Mutating a minibinder against [ribosomal protein bS18]-alanine N-acetyltransferase

The target is [ribosomal protein bS18]-alanine N-acetyltransferase from Thermodesulfobacteriales.

Target sequence: MRIEDIRIRRARSSDLPQILAIEKESFPTPWSKEAFLKEFEKKNGVFLVIEEASEILGYICFWVIADEMHLANLAVRRDYRQKGLGKKLLEVALETAKRYGAKRALLEVRERNLAAIRLYQSLGFKFEGRRPRYYSDTGEDALLMGLSLT

Starting binder: SLEEEIKELKKKLEQMKEEAMKYQGNSPEDNKEYDRRNEEAFHLLKYIYVLEDVLRRKMEERGEGRVPFFGNFQ

Predicted starting complex, target first:
């Protein structure tokens, strides 16, 4: 992987076959194609990909509502994990949200998703609460985390 | 308003859940459609939760989301 070959850009519908493949390998209950298509229609939503030579390596979907950024989805292709791509996607997303007026970033994360929790903590996200049994597919609690975007 | 948007989305969510139920248990193809429609409904529900949290925080900033303890106010 070469730095000059890595690009973060807005997602296009033509990216969806690769995005769906990543989604299916990443989550117990993956988003459908229709769910991703609806994200292209949201006026308060931003949908970015990170790519190398036309290969989609990961993606992030987030919403800016009032002065809050809300992370909706973040995934990195399995063979490219632990190389900083998730952090890079989230950093660009946070900067984008700040430009749109966000003063905070907020998210829900599965209590057992330690890799994601560590990533969020590395960017300064802090625990703010819990939703019991939020994830009906696994029965997991959601941990609520937040970050100030001064 | 955010309240009006939440109300409308909750109505849409109930409609989606009702439509999904038409596919439950009829055939393997219908069960796949049921699952797909439920996933879409859950995606909408998550967005509704975010909107409700935003509304709640805006009300807390203005003091509208709490009932004050009367013994401590003038």
């Amino acid at each position: 992987m070469r730095i000059e070959d890595i690009r973060i850009r807005r997602a296009r519908s033509s990216d969806l076959p690769q995005i769906l493949a990543i989604e299916k390998e990443s989550f117990p209950t993956p988003w459908s194609k229709e769910a991703f298509l609806k994200e292209f229609e949201k006026k308060n939503g931003v949908f970015l990909v990170i790519e190398e030579a036309s290969e989609i390596l990961g993606y992030i979907c987030f919403w800016v509502i009032a002065d809050e950024m809300h992370l909706a989805n973040l995934a990195v292709r399995r063979d490219y994990r632990q190389k900083g791509l998730g952090k890079k996607l989230l950093e660009v997303a946070l900067e984008t949200a700040k430009r749109y007026g966000a003063k905070r970033a907020l998210l829900e994360v599965r209590e057992r998703n330690l890799a994601a929790i560590r990533l969020y903590q590395s960017l300064g996200f802090k625990f703010e609460g819990r939703r019991p049994r939020y994830y009906s597919d696994t029965g997991e609690d959601a941990l609520l985390m937040g970050l100030s975007l001064t | 308003s955010l309240e009006e948007e939440i109300k409308e989305l909750k109505k849409k969510l109930e409609q989606m859940k009702e439509e999904a139920m038409k596919y439950q248990g009829n055939s393997p193809e219908d069960n796949k459609e049921y699952d797909r429609r439920n996933e879409e409904a859950f995606h909408l529900l998550k967005y509704i939760y975010v909107l409700e949290d935003v509304l709640r925080r805006k009300m807390e900033e203005r003091g509208e989301g709490r009932v004050p303890f009367f013994g401590n106010f003038q």

All structures and changes in binding described here are computed predictions, not measurements.

1. This candidate puts H43N, V54L and R57H into the starting binder, and the modelled interaction gets much weaker. Originally, the binder's His43 hydrogen-bonds to target Glu39, Val54 rests against target Ile65 and His70, and Arg57 forms a salt bridge with target Glu68. All three sit on the binder's second helix. The mutant cannot be placed reliably, and no single mutation can be blamed.

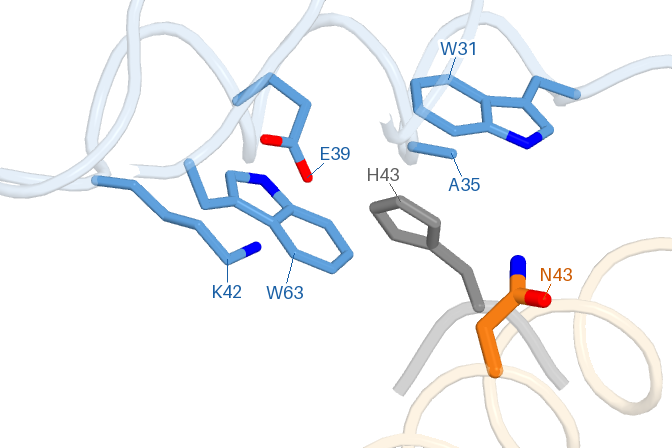
H43N overlaid on the earlier pose, with the old side chain gray, the new one orange, and target residues including Trp31, Ala35 and Glu39 blue. Only one of the repeated predictions is pictured each time, with dashes for its possible hydrogen bonds; the text follows the consensus of the predictions, so the two can differ.

2. With R36H, the modelled interaction stays about the same. The binder's Arg36 pairs with target Glu34, whereas histidine only grazes that residue and target Ser32. The salt bridge therefore seems to contribute little. The starting binder remains the working design.

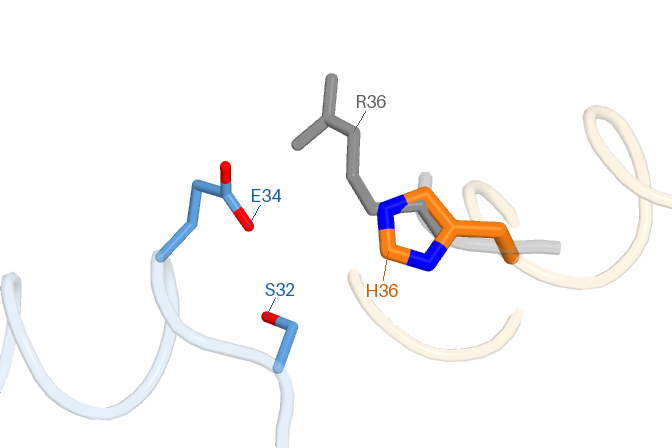
R36H beside target Ser32 and Glu34.

3. R57K makes the modelled interaction much weaker. The binder's Arg57 both lies against target Glu68 and pairs with its charge, despite the nearby positive target Arg104. Lysine keeps the charge, so arginine's reach and flat guanidinium group may be what matters, though there is no dependable model of the mutant complex to check.

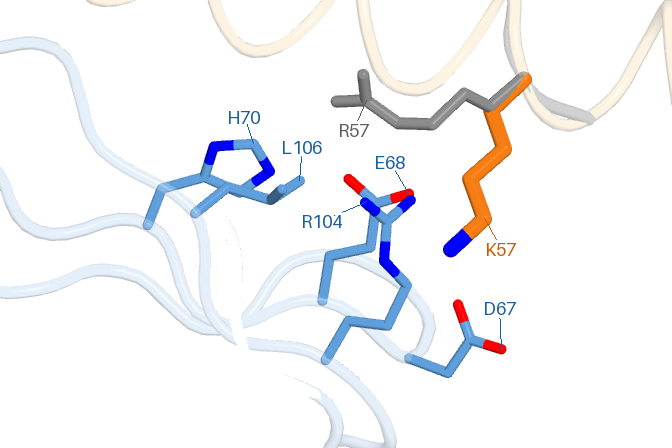
R57K on the earlier pose, near target Glu68 and Arg104.

4. V50N gives a weaker modelled interaction. The binder's Val50 sits against the rings of target Trp63 and His70. Asparagine's contacts are uncertain, but a polar amide would plausibly give up water here with little in return.

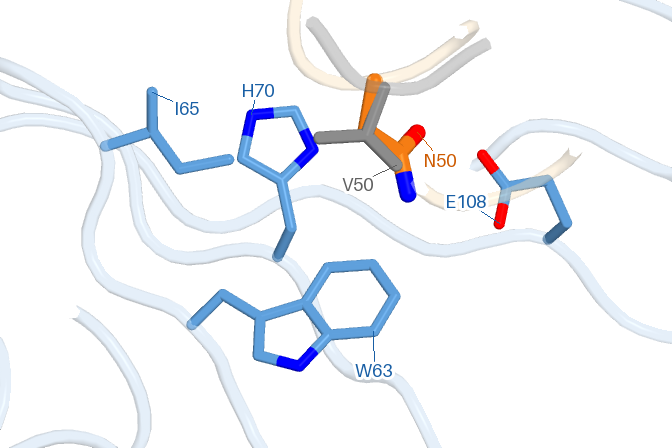
V50N with target Trp63, Ile65 and His70.

5. With H43Y, the modelled interaction gets stronger. Tyrosine keeps histidine's contacts with target Trp31, Ala35 and Glu39, and adds packing against target Lys38 and a hydrogen bond to target Lys42. Its longer, hydroxyl-tipped side chain probably spans this patch better. Elsewhere, binder Phe42 now meets target Tyr134 and Tyr135, and binder Lys46 meets target Trp63, while binder Tyr47 and Lys58 lose contacts with target Lys42 and Asp67, respectively. This becomes the working design.

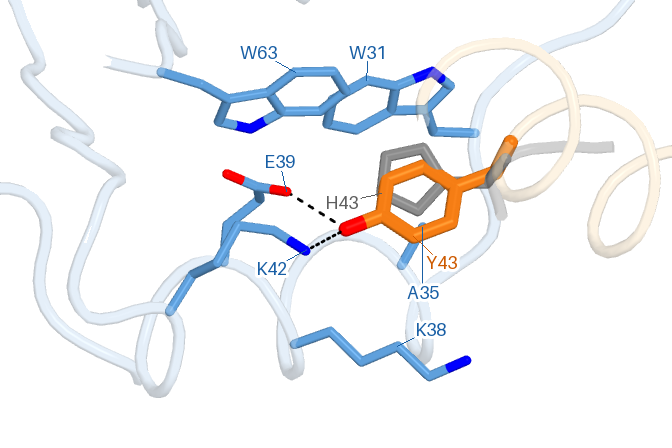
H43Y among target Trp31, Ala35, Lys38, Glu39 and Lys42.

6. V50A leaves the modelled interaction essentially unchanged. Alanine still touches target Trp63 and His70, which suggests that being nonpolar matters more here than having valine's full bulk. The working design keeps valine.

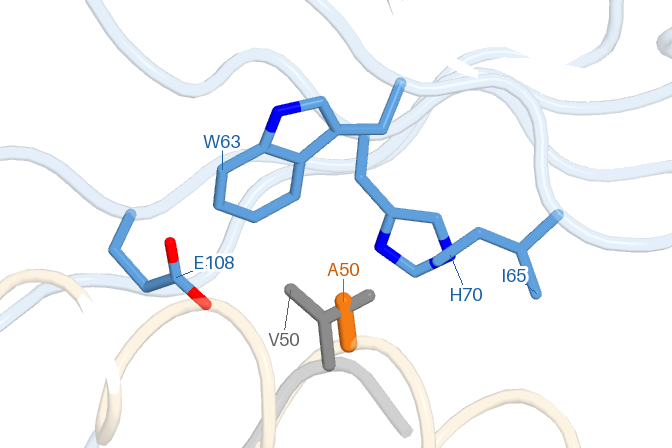
V50A next to target Trp63 and His70.

7. Combining E40D, V50R and L51Q weakens the modelled interaction greatly. In the working design, Glu40 hydrogen-bonds to target Ser32 and pairs with target Lys38, while Leu51 leans on target Ile65. No clear binding arrangement emerges for the candidate. A long, charged arginine in valine's spot is a reasonable suspect, but its effect is not isolated.

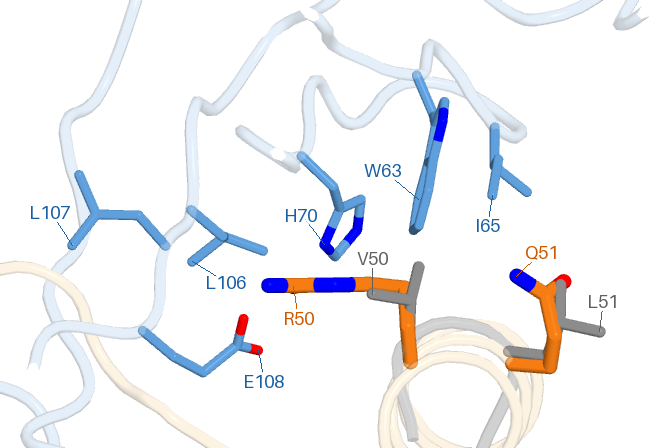
V50R and L51Q on the earlier pose, by target Trp63, Ile65 and His70.

8. The candidate carrying Y43I, V54P and R57L has a far weaker modelled interaction. Its position on the target is unresolved, but isoleucine cannot make the hydrogen bonds of binder Tyr43, and leucine cannot form a salt bridge with target Glu68. Proline may also distort the helix that presents these side chains.

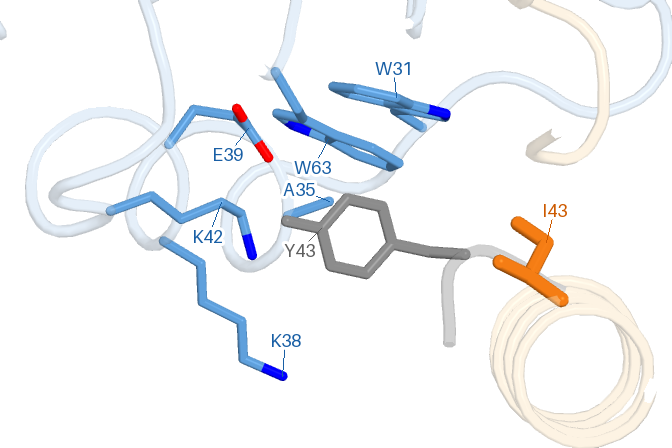
Y43I on the earlier pose, facing target Trp31, Glu39 and Lys42.

9. With V50E, the modelled interaction becomes much weaker. The mutant has no trustworthy placement, but glutamate would bring a charge to where valine meets target Trp63 and His70. The cost of burying it is a likely cause, consistent with alanine being tolerated while asparagine is not.

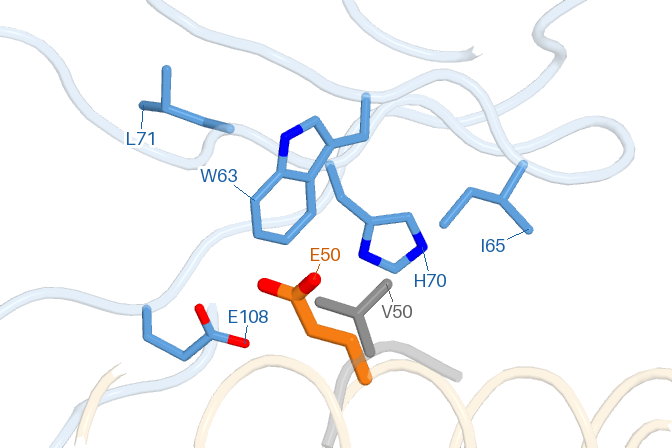
V50E on the earlier pose, near target Trp63, His70 and Glu108.

10. Y43Q, Y49I and R57D together make the modelled interaction far weaker. The binder gives up two rings, including that of Tyr49, which lies against target Arg131 and Tyr134. Aspartate would also face target Glu68 with a like charge. Any of these could contribute, and the new contacts cannot be read reliably.

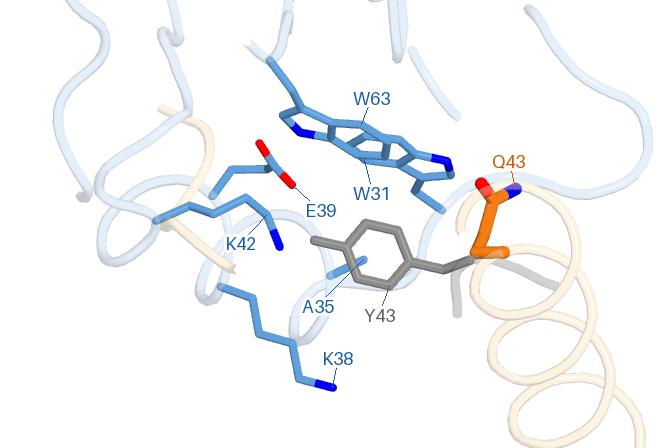
Y43Q on the earlier pose, with target Trp31, Lys38 and Glu39.

11. V54N sharply weakens the modelled interaction. The binder's Val54 covers target Ile65 and His70, one helical turn from binder Val50. The prediction does not settle on a bound arrangement, but the result suggests that this site also prefers a nonpolar side chain.

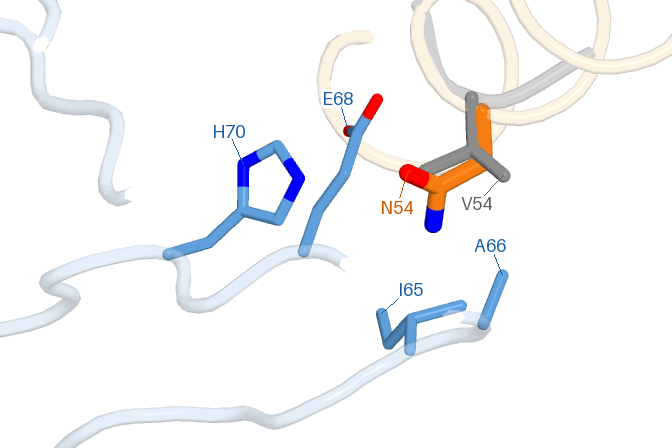
V54N on the earlier pose, beside target Ile65 and His70.

12. With E39I, K46M and D53N, the modelled interaction is weaker. Binder residue 39 keeps its contact with target Thr29 and trades target Pro30 for Trp31. Methionine at 46 retains target Trp63 and gains Trp31, but loses lysine's contact with target Ala72 and its salt bridge to target Glu108. Asparagine at 53 merely brushes target Arg131, aspartate's former charge partner. Losing these salt bridges may explain the result, though the mutations are not separated.

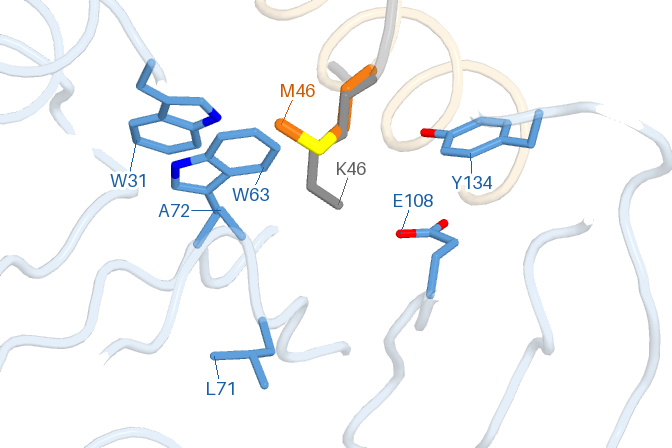
K46M among target Trp31, Trp63, Ala72 and Glu108.

13. A candidate with E39K, E40R and Y43K shows a much weaker modelled interaction. Where it would sit is unclear. Binder Glu40 and Tyr43 both contact target Lys38, and Tyr43 also reaches target Lys42, so positive replacements could turn attraction into repulsion.

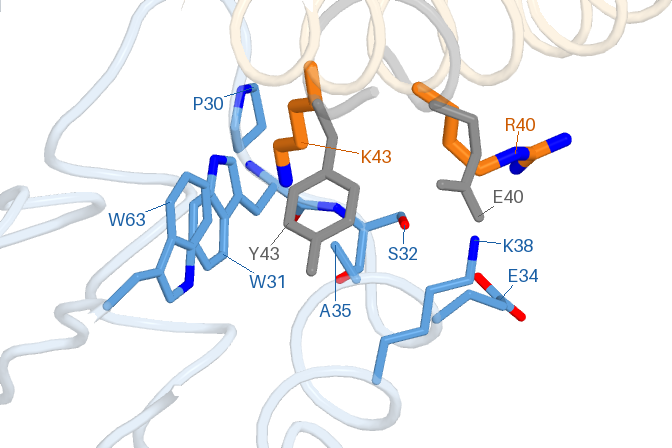
Y43K and E40R on the earlier pose, near target Trp31, Glu34 and Lys38.

14. E40I, F42Y and Y47R weaken the modelled interaction by a wide margin. The binder loses the carboxylate that pairs with target Lys38, gains a hydroxyl near target Tyr134 and Tyr135, and gives up Tyr47, which touches target Trp63 and hydrogen-bonds to target Asn44. With the complex poorly defined, the contacts cannot apportion the damage.

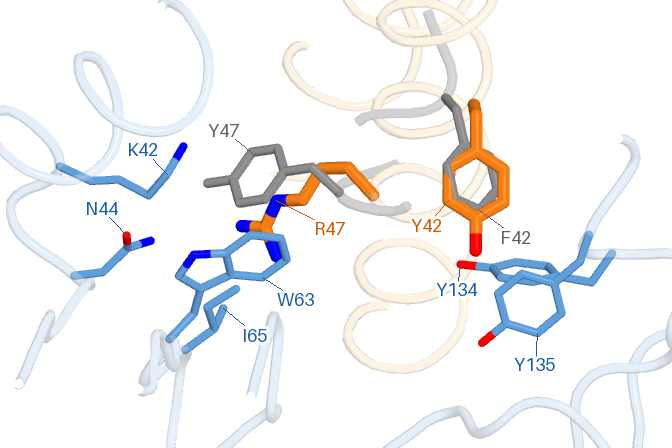
Y47R and F42Y on the earlier pose, with target Asn44, Trp63, Tyr134 and Tyr135.

15. Y47K on its own makes the modelled interaction much weaker. Lysine's placement is doubtful, but it offers no ring to set against target Trp63 and is a poor mimic of the hydroxyl-bearing side chain that reaches target Asn44. Binder Tyr47 thus appears important in its own right.

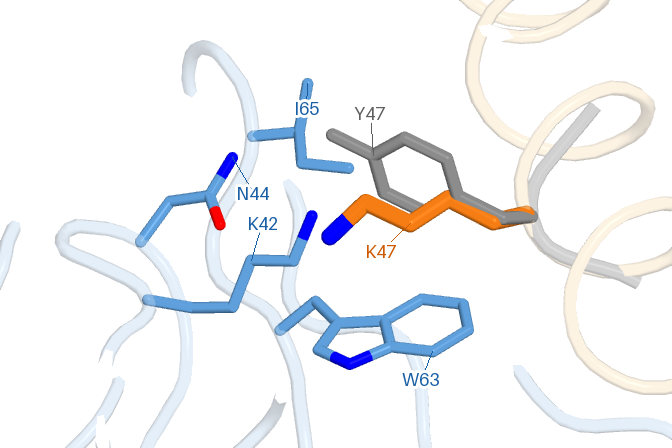
Y47K beside target Lys42, Asn44 and Trp63.

16. After Y43R, Y47R and L51F, the modelled interaction is far weaker. Both binder tyrosines become flexible cations near target Lys42, and the residue meeting target Ile65 grows bulkier. No credible complex is predicted, but the result fits the earlier loss from a positive residue at binder position 47.

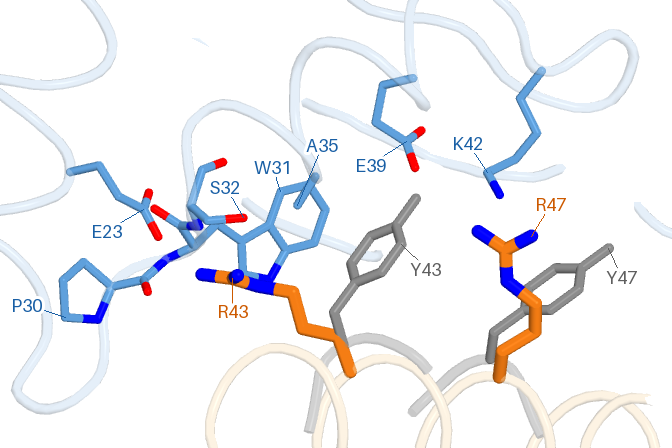
Y43R and Y47R on the earlier pose, by target Trp31, Glu39 and Lys42.

17. With E39G, L45F and P68D, the modelled interaction gets much stronger. Binder Glu39 rests on target Thr29 and Pro30, whereas glycine only skims that loop. Phe45 packs against target Tyr134, where leucine has no steady contact, and Asp68, in a binder loop, makes a new, faint contact with target Arg131. Binder Phe42 exchanges target Tyr134 for Thr29, binder Tyr49 gains target Glu108, and binder Leu51 leaves target Ile65. The added ring and the room freed by glycine may let the helix seat better, but credit belongs to the set. All three mutations enter the working design.

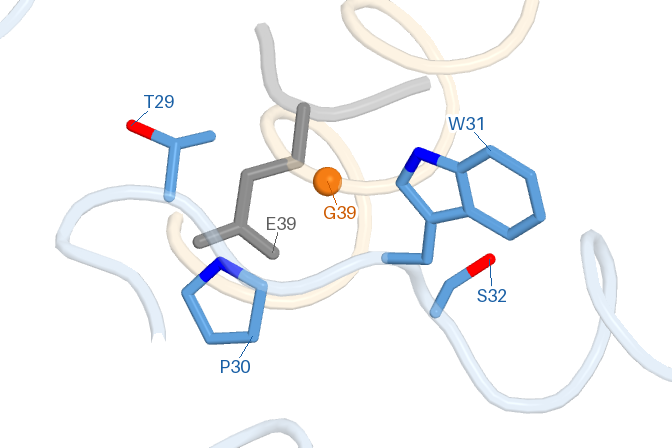
E39G alongside target Thr29, Pro30, Trp31 and Ser32.

18. R57K, now made in this working design, weakens the modelled interaction. Lysine keeps the salt bridge to target Glu68 but lacks arginine's packing against it, again suggesting that charge alone is insufficient. Farther along the helix, binder Glu40 loses its hydrogen bonds to target Ser32 and the backbone of target Ala35. Arginine stays.

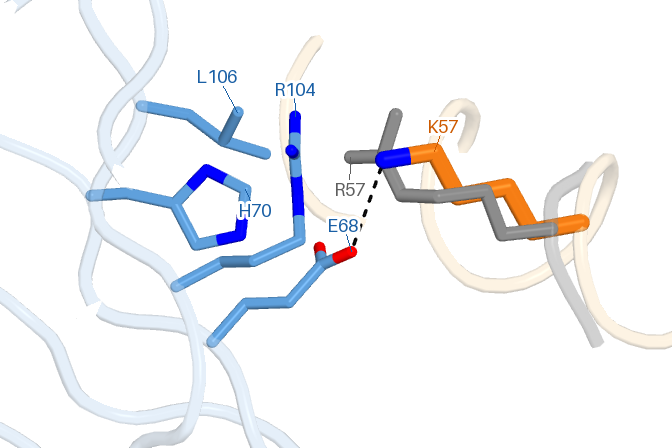
R57K with target Glu68, His70 and Arg104.

The best design overall is candidate 17, carrying E39G, H43Y, L45F and P68D, with a much stronger modelled interaction than the starting binder.

Final sequence: SLEEEIKELKKKLEQMKEEAMKYQGNSPEDNKEYDRRNGEAFYLFKYIYVLEDVLRRKMEERGEGRVDFFGNFQ

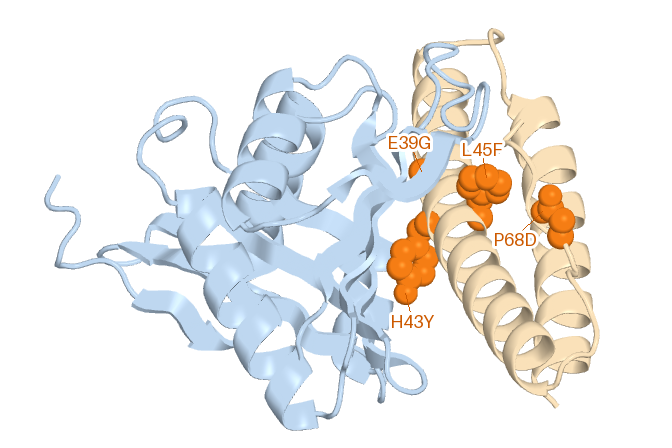
The whole final complex, with the target pale blue, the binder pale orange, and side chains that differ from the start as orange spheres.

For this target, the predictions favor a binder helix with a broad aromatic face. Binder Tyr43 combines packing on target Trp31, Ala35 and Lys38 with hydrogen bonds to target Glu39 and Lys42, and binder Tyr47 plays a similar double role at target Trp63 and Asn44. Binder Phe42, Phe45 and Tyr49 cover the region around target Tyr134 and Tyr135, although Phe45 is supported only together with Gly39 and Asp68.

Beside those rings, the predictions favor compact nonpolar binder residues near target His70: valine or alanine at 50, and valine at 54. Binder position 57 does best with arginine facing target Glu68. Binder Glu40 and Lys46 complement target Lys38 and Glu108, though neither is tested alone.

The changes to avoid, according to the models, are polar or charged side chains at binder position 50, asparagine at 54, a positive residue in place of Tyr47, and even the conservative swap of Arg57 for lysine. Every combination that removes the ring at binder position 43 is also predicted to bind much more weakly.